The target is a COX assembly mitochondrial protein from Mamiellales.

Target sequence: MRADAVLKKEEEAIITLMKERALGRCREAQRAYYECVRGRTLSVAWACREDARAMSACLNAHTNAATLARMKTQWAEAGKPSIEDRSRPPRCFDED

Starting nanobody, numbered sequentially along the chain: QVQLVESGGGPVEAGGSLRLSCAASGRTFSANARAWFRQAPGKEREFLSVLNWDIDFTSIADSVKGRFTMSRDPAKITVYLQMNGLKPEDTAVYYCAARDGFYPGIPRNAEEYADWGQGTQVTVSS

Co-folded model of the target and the binder:
Amino acid sequence: MRADAVLKKEEEAIITLMKERALGRCREAQRAYYECVRGRTLSVAWACREDARAMSACLNAHTNAATLARMKTQWAEAGKPSIEDRSRPPRCFDED
Amino acid sequence: QVQLVESGGGPVEAGGSLRLSCAASGRTFSANARAWFRQAPGKEREFLSVLNWDIDFTSIADSVKGRFTMSRDPAKITVYLQMNGLKPEDTAVYYCAARDGFYPGIPRNAEEYADWGQGTQVTVSS
Repeated sequence: MRADAVLKKEEEAIITLMKERALGRCREAQRAYYECVRGRTLSVAWACREDARAMSACLNAHTNAATLARMKTQWAEAGKPSIEDRSRPPRCFDED
Repeated sequence: QVQLVESGGGPVEAGGSLRLSCAASGRTFSANARAWFRQAPGKEREFLSVLNWDIDFTSIADSVKGRFTMSRDPAKITVYLQMNGLKPEDTAVYYCAARDGFYPGIPRNAEEYADWGQGTQVTVSS
């Protein structure tokens, strides 16, 4: 992040937005995993391991250090718009 | 930090029904795994149910399956526990809990949850 500083509370808010966005982008992978889990009482970890791996891979693709750094930069370059209302995230994050 | 407030507990006769509510508020983090636990006197907290907010998926503990259901109201940022066919052994303090839903799995252990409500007492008389 070039010349800008990010306060700890603002960083936590951006991390939260990144995670929420990742969960939304990975909704299909989440659904596949939890549909595999539905109705099973035994061997869920083994039986659903491919769906678990796919869900984790999708989430990690959207919640890594590079993504966080990029979101912080987008936010700073947009003039640090308010990020307190999570139902209305700033549009500067739409570029992903 | 999310703030969780349970309501809807109270005395009820055996065979009766109650609906518990858990409203969430807060400025920094809205956890998308929401759970109900209960704790009877002298016992460990018992997992009852969890809801994955993003996909509206619920998992209910086998011990209460068929009697309890979990649901949500997205407009009120609230989850519910509908309890039917209540028995005296259901007497407990009922807790709402939250964590981020980032990891695969069904988080059944109380230690996996960072945010907790104060609890609401349910007392089922014979």

All structures and outcomes here are computational predictions, untested by experiment.

## Variant 1: p.Tyr103Leu

The binder's CDR3 residue Tyr103 only grazes target Tyr34 and Met55. Predicted binding with leucine trails that of the baseline, our starting design. The variant has no reliable placement on the target, which such light contacts don't explain. Perhaps the tyrosine supports the loop's shape.

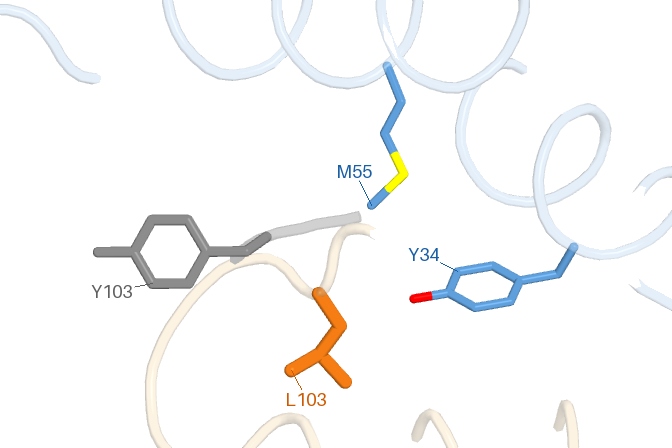
p.Tyr103Leu laid onto the earlier pose near target Tyr34 and Met55, with the old side chain gray, the new one orange and target residues blue. Dashes in these pictures mark polar contacts in a single prediction; the text counts only contacts that most of the models share.

## Variant 2: p.Phe102Leu

Next door in CDR3, Phe102 rests against target Leu59. Swapping it for leucine stabilizes the modelled complex, making this the new baseline. Leu102 meets target Lys19 and Leu23, whose hydrocarbon portions probably suit it. Binder Asn52 also trades a hydrogen bond to target Gln30 for contact with target Tyr34.

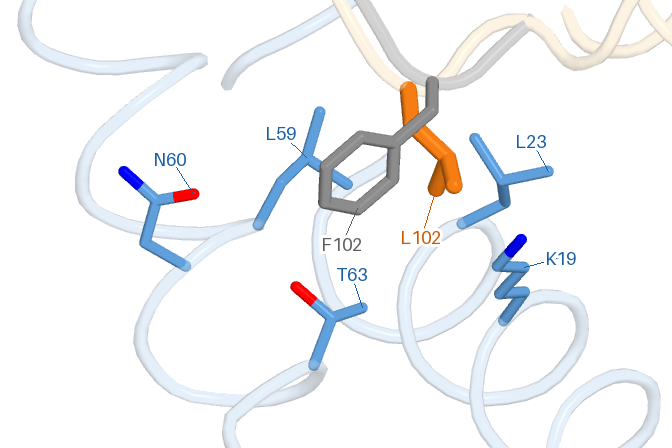
p.Phe102Leu with target Lys19, Leu23, Leu59 and Thr63.

## Variant 3: p.Phe57Tyr

In CDR2, Phe57 lies against target Tyr34, Val37 and Arg38. Taken alone, the tyrosine variant is predicted to bind far less tightly than the baseline. No convincing complex emerges, and the contacts don't reveal why an added hydroxyl costs so much here.

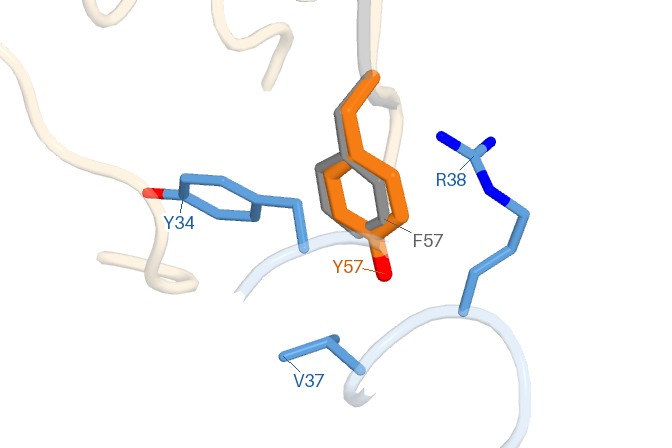
p.Phe57Tyr laid onto the earlier pose, with target Tyr34, Val37 and Arg38.

## Variant 4: p.Asp100Ser

Asp100, in CDR3, forms a salt bridge with target Lys19. In terms of predicted binding, serine is a big step backward, leaving the binder's position uncertain. Serine is short and uncharged, so losing the charge pair is a plausible cause.

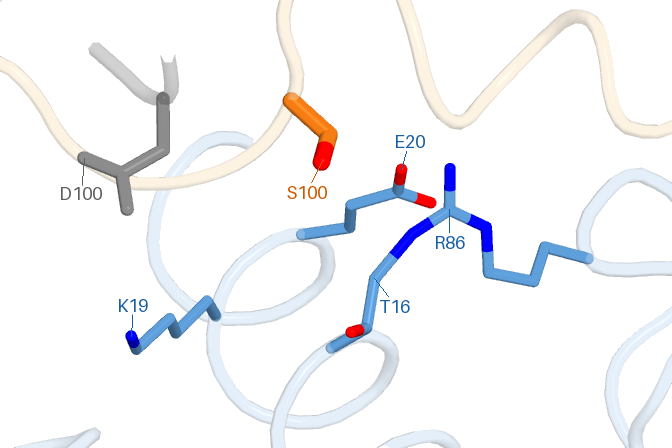
p.Asp100Ser with target Thr16, Lys19, Glu20 and Arg86.

## Variant 5: p.Gly26Tyr + p.Leu102Asn + p.Pro104Ala

The backbone of CDR1's Gly26 hydrogen-bonds to target Arg86. In CDR3, Leu102 touches target Lys19 and Leu23, while Pro104 nestles among target Tyr33, Ala52, Met55 and Ser56. In the prediction, the combination appears to compromise binding severely, with no dependable docking. Lost glycine flexibility, hydrophobic contact or proline rigidity could each contribute.

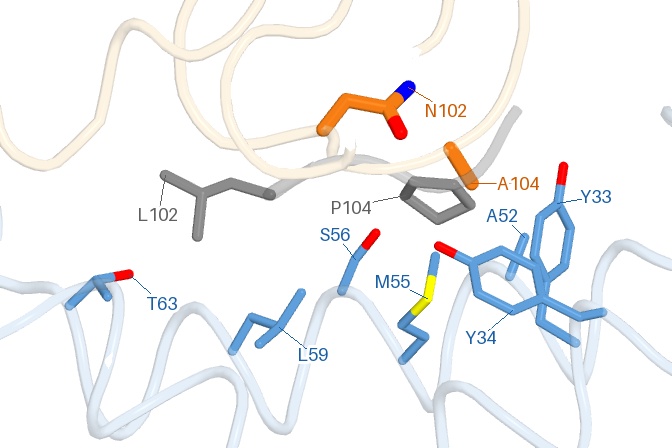
p.Pro104Ala and p.Leu102Asn with target Tyr33, Ala52, Met55, Ser56 and Leu59.

## Variant 6: p.Ala33Asn + p.Asp54Asn

Ala33 in CDR1 has no steady target contact, and Asp54 in CDR2 only brushes target Leu23, Arg27 and Gln30. Computed binding strength seems higher with both asparagines, and they join the baseline.

Asn33 still makes no steady contact. Asn54 leans on target Leu23 and hydrogen-bonds to its backbone, and engages target Arg27 through both side chain and backbone, while binder Asn52 loses touch with target Tyr34. Unlike aspartate, asparagine can donate a side-chain hydrogen bond to a backbone carbonyl. That may explain the gain, though neither mutation is tested alone.

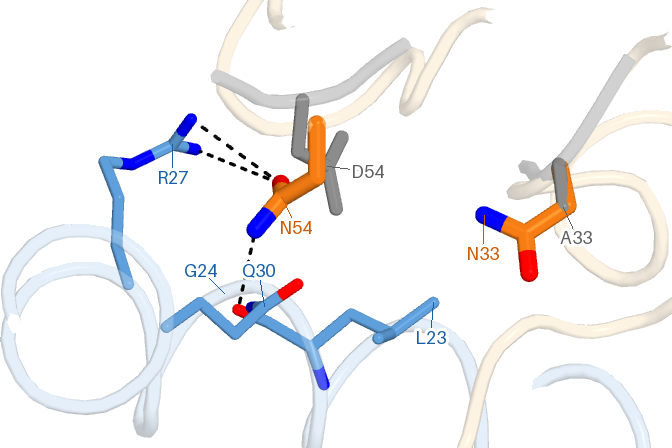
p.Asp54Asn and p.Ala33Asn with target Leu23, Gly24, Arg27 and Gln30.

## Variant 7: p.Pro104Asp

CDR3's Pro104 occupies the patch formed by target Tyr33, Ala52, Met55 and Ser56. Predicted binding with aspartate falls short of the baseline. Asp104 merely skims Tyr33, and binder Gly105 loses its backbone hydrogen bond to that tyrosine. Despite new hydrogen bonds elsewhere, a charge probably fits this largely nonpolar patch poorly.

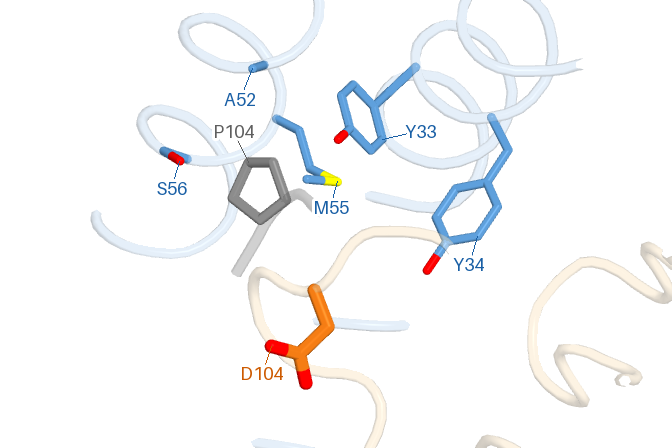
p.Pro104Asp with target Tyr33, Ala52, Met55 and Ser56.

## Variant 8: p.Phe57Met

Phe57 now sits against target Tyr34 and Arg38. Replacing it with methionine destabilizes the modelled complex. Met57 touches target Tyr34 and Glu35, and CDR2 gains backbone hydrogen bonds, but binder Pro104 slips off target Tyr33 and Ala52, and binder Asn32 off target Leu23. The cost may lie in these more distant losses.

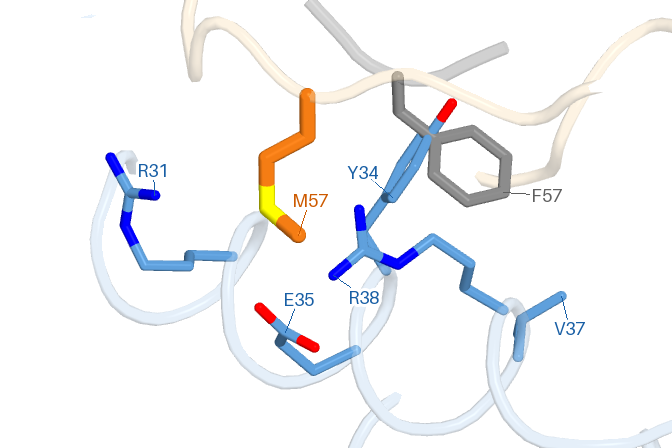
p.Phe57Met with target Tyr34, Glu35 and Arg38.

## Variant 9: p.Ile55Trp + p.Asp100Glu

CDR2's Ile55 fits against target Gln30, Arg31 and Tyr34, and CDR3's Asp100 pairs with target Lys19. Together, the mutations are expected to leave the binder holding far less tightly than the baseline. No trustworthy arrangement is found. Tryptophan may be too bulky, or glutamate too long despite keeping the charge.

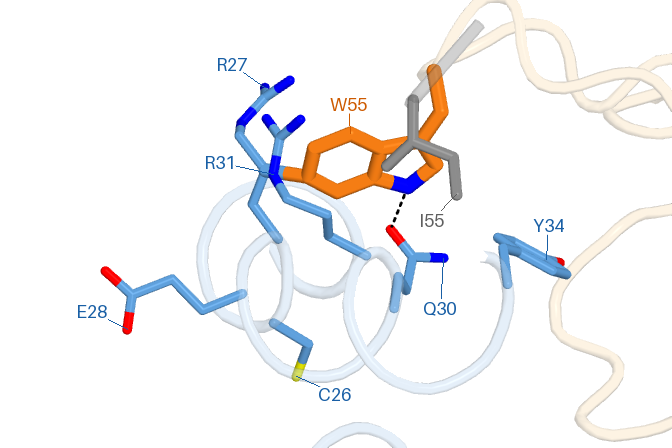
p.Ile55Trp with target Arg27, Gln30, Arg31 and Tyr34.

## Variant 10: p.Asn54Ile + p.Pro104Val

Asn54 in CDR2 hydrogen-bonds to target Leu23 and Arg27, while Pro104 in CDR3 covers target Tyr33, Ala52, Met55 and Ser56. For predicted binding, this pair is a step backward. The nanobody docks differently, with Ile54 on target Met55 and Val104 on target Arg27. Removing both a polar side chain and a rigid ring may undo what held the earlier orientation.

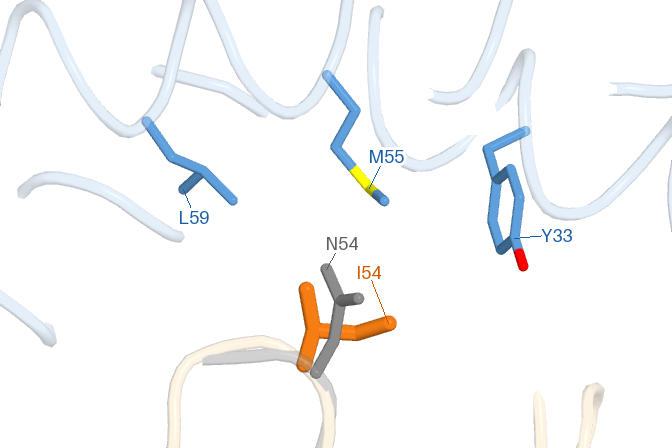
p.Asn54Ile with the old binder laid onto the new pose, near target Tyr33, Met55 and Leu59.

## Variant 11: p.Asn52Phe + p.Ile55Phe + p.Leu102Gln

In CDR2, Asn52 lightly contacts target Gln30 and Tyr34, and Ile55 rests on those residues and target Arg31. CDR3's Leu102 meets target Lys19 and Leu23. As modelled, the trio appears to damage binding badly, and its placement is unresolved. The rings may crowd the target helix, or glutamine may be too polar for its site.

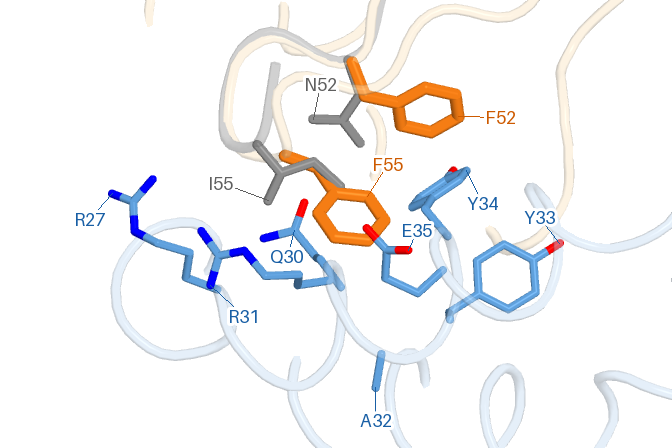
p.Ile55Phe and p.Asn52Phe laid onto the earlier pose, with target Gln30, Arg31 and Tyr34.

## Variant 12: p.Pro107Leu

Pro107, in CDR3, makes no lasting target contact. Predicted binding strength seems higher with leucine, which enters the baseline.

Leu107 reaches target Tyr34. Binder Asn33 and Asn52 also close in on that ring, with Asn33 adding a hydrogen bond. Enclosing the tyrosine apparently outweighs losing binder Gly105's backbone hydrogen bond to it and binder Ile106's contact with target Val37.

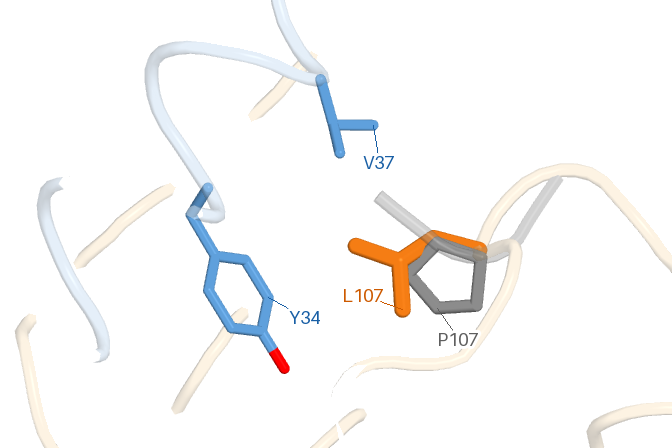
p.Pro107Leu with the old binder laid onto the new pose, near target Tyr34 and Val37.

## Variant 13: p.Asn32His

CDR1's Asn32 makes only glancing contact with target Leu23. Predicted binding with histidine resembles that of the baseline. His32 settles more fully against Leu23, but this seems to add little, so asparagine stays.

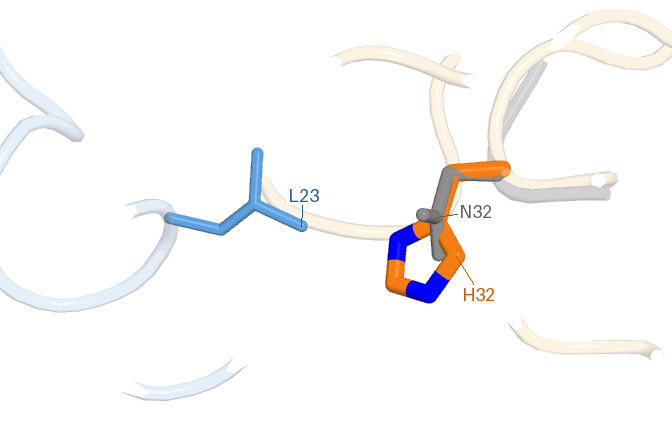
p.Asn32His with target Leu23.

## Variant 14: p.Phe57Tyr

In the current baseline, CDR2's Phe57 touches target Tyr34, Glu35 and Arg38. This time, tyrosine leaves the modelled complex about as stable as before and is not adopted. Tyr57 keeps contact with Tyr34 and Arg38 and hydrogen-bonds to Tyr34's backbone. The contrast with variant 3 suggests that its effect depends on the surrounding binder sequence.

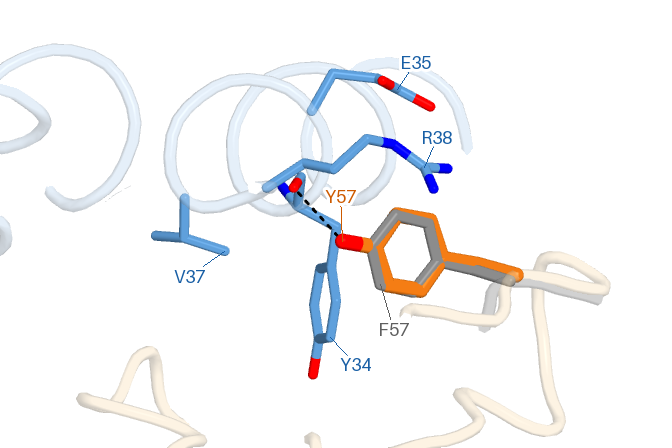
p.Phe57Tyr with target Tyr34, Glu35, Val37 and Arg38.

## Variant 15: p.Phe57Tyr + p.Leu102Phe

Phe57 in CDR2 contacts target Tyr34, Glu35 and Arg38, and Leu102 in CDR3 contacts target Lys19 and Leu23. By the prediction, the double variant may well bind as tightly as the baseline, which stands. Tyr57 repeats its hydrogen bond, and Phe102 extends to target Leu59 and Thr63, without evident benefit.

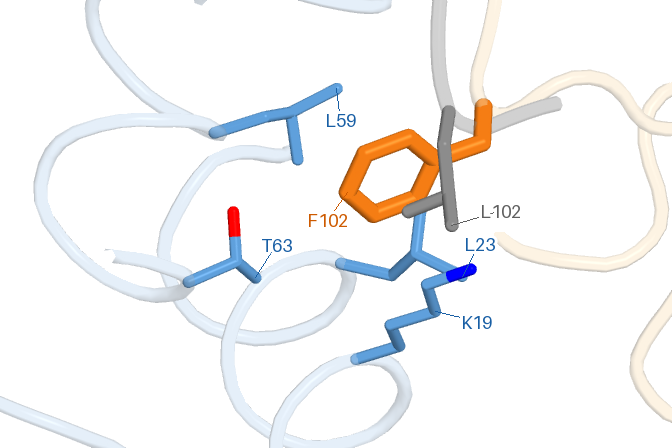
p.Leu102Phe with target Lys19, Leu23, Leu59 and Thr63.

## Variant 16: p.Leu102Phe

Here only Leu102, beside target Lys19 and Leu23, changes. For computed binding, phenylalanine is neither a gain nor a loss, and leucine remains. Phe102 again adds target Leu59 and Thr63, and binder Leu107 picks up target Val37. Unlike the starting phenylalanine, this one also reaches Lys19 and Leu23, which may be why it now matches leucine.

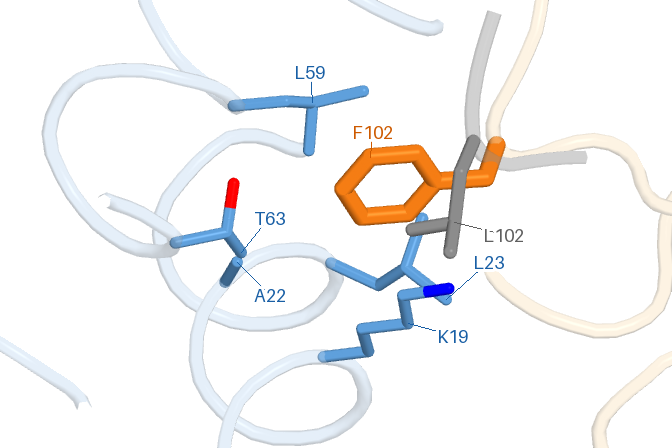
p.Leu102Phe with target Lys19, Ala22, Leu23, Leu59 and Thr63.

## Variant 17: p.Asn52Thr + p.Phe57Leu + p.Leu102Val

In CDR2, Asn52 touches target Tyr34, and Phe57 spans target Tyr34, Glu35 and Arg38. CDR3's Leu102 lies on target Lys19 and Leu23. In the prediction, the combination appears to boost binding, and it becomes the baseline.

Thr52 and Val102 keep their predecessors' partners, while Leu57 retains Tyr34 and Glu35. Binder Ser59 now meets target Arg38 and binder Asp100 regains its salt bridge to target Lys19, though binder Asn33 and Ile55 no longer press against Tyr34. More compact side chains may let the loops settle better, but no single mutation can be credited.

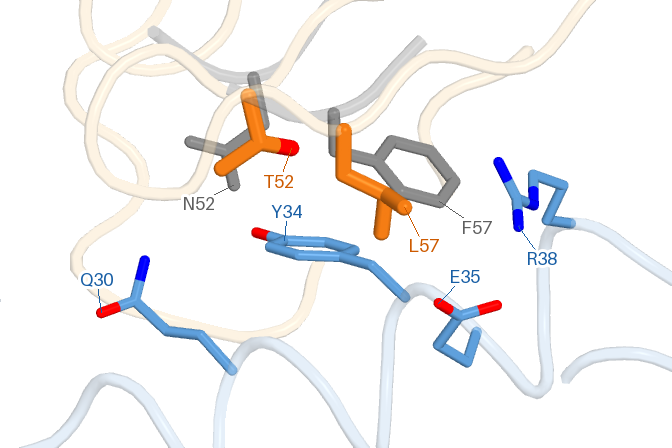
p.Phe57Leu and p.Asn52Thr with target Gln30, Tyr34, Glu35 and Arg38.

## The resulting design

Variant 17 is the best overall, with a confidently modelled interface and far stronger predicted binding than the start. Relative to that start, it carries p.Ala33Asn + p.Asn52Thr + p.Asp54Asn + p.Phe57Leu + p.Phe102Val + p.Pro107Leu.

Final sequence: QVQLVESGGGPVEAGGSLRLSCAASGRTFSANNRAWFRQAPGKEREFLSVLTWNIDLTSIADSVKGRFTMSRDPAKITVYLQMNGLKPEDTAVYYCAARDGVYPGILRNAEEYADWGQGTQVTVSS

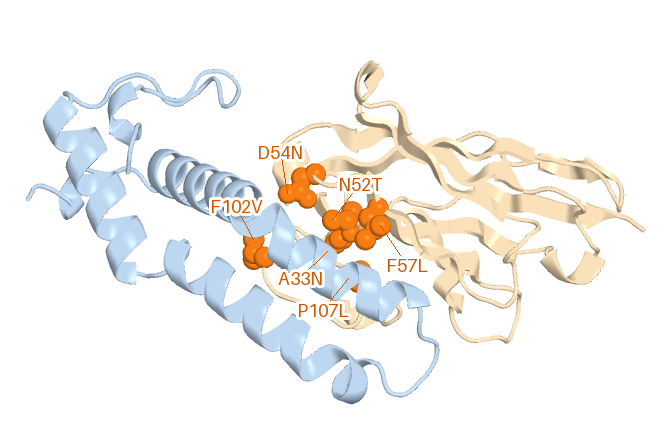
The whole final complex, with the target pale blue, the binder pale orange and side chains that differ from the start as orange spheres.

## What this target wants

The predictions favor surrounding target Tyr34 with modest side chains: leucines at binder positions 107 and 57, threonine at 52 and a hydrogen-bonding asparagine at 33. Nearby, binder Asn54 supplies hydrogen bonds around target Leu23, Arg27 and Gln30, while Ile55 provides an aliphatic surface for target Arg27, Gln30 and Arg31.

At target Lys19 and Leu23, they favor a hydrophobic residue at binder position 102, with Asp100 to meet the lysine's charge. Binder Pro104 suits the patch of target Tyr33, Ala52, Met55 and Ser56, and Tyr103 is worth keeping despite its scant contact. In the final model, binder Phe29 also lies along the target helix from Thr16 to Leu23, and binder Arg27 pairs with target Glu12, though neither is varied.

The predictions argue against serine at binder position 100, a negative charge at 104 and methionine at 57. Large aromatics at 52 and 55 and polar residues at 102 also look risky, though they appear only in combinations. Extra contact alone, as with His32 or Phe102, need not improve predicted binding.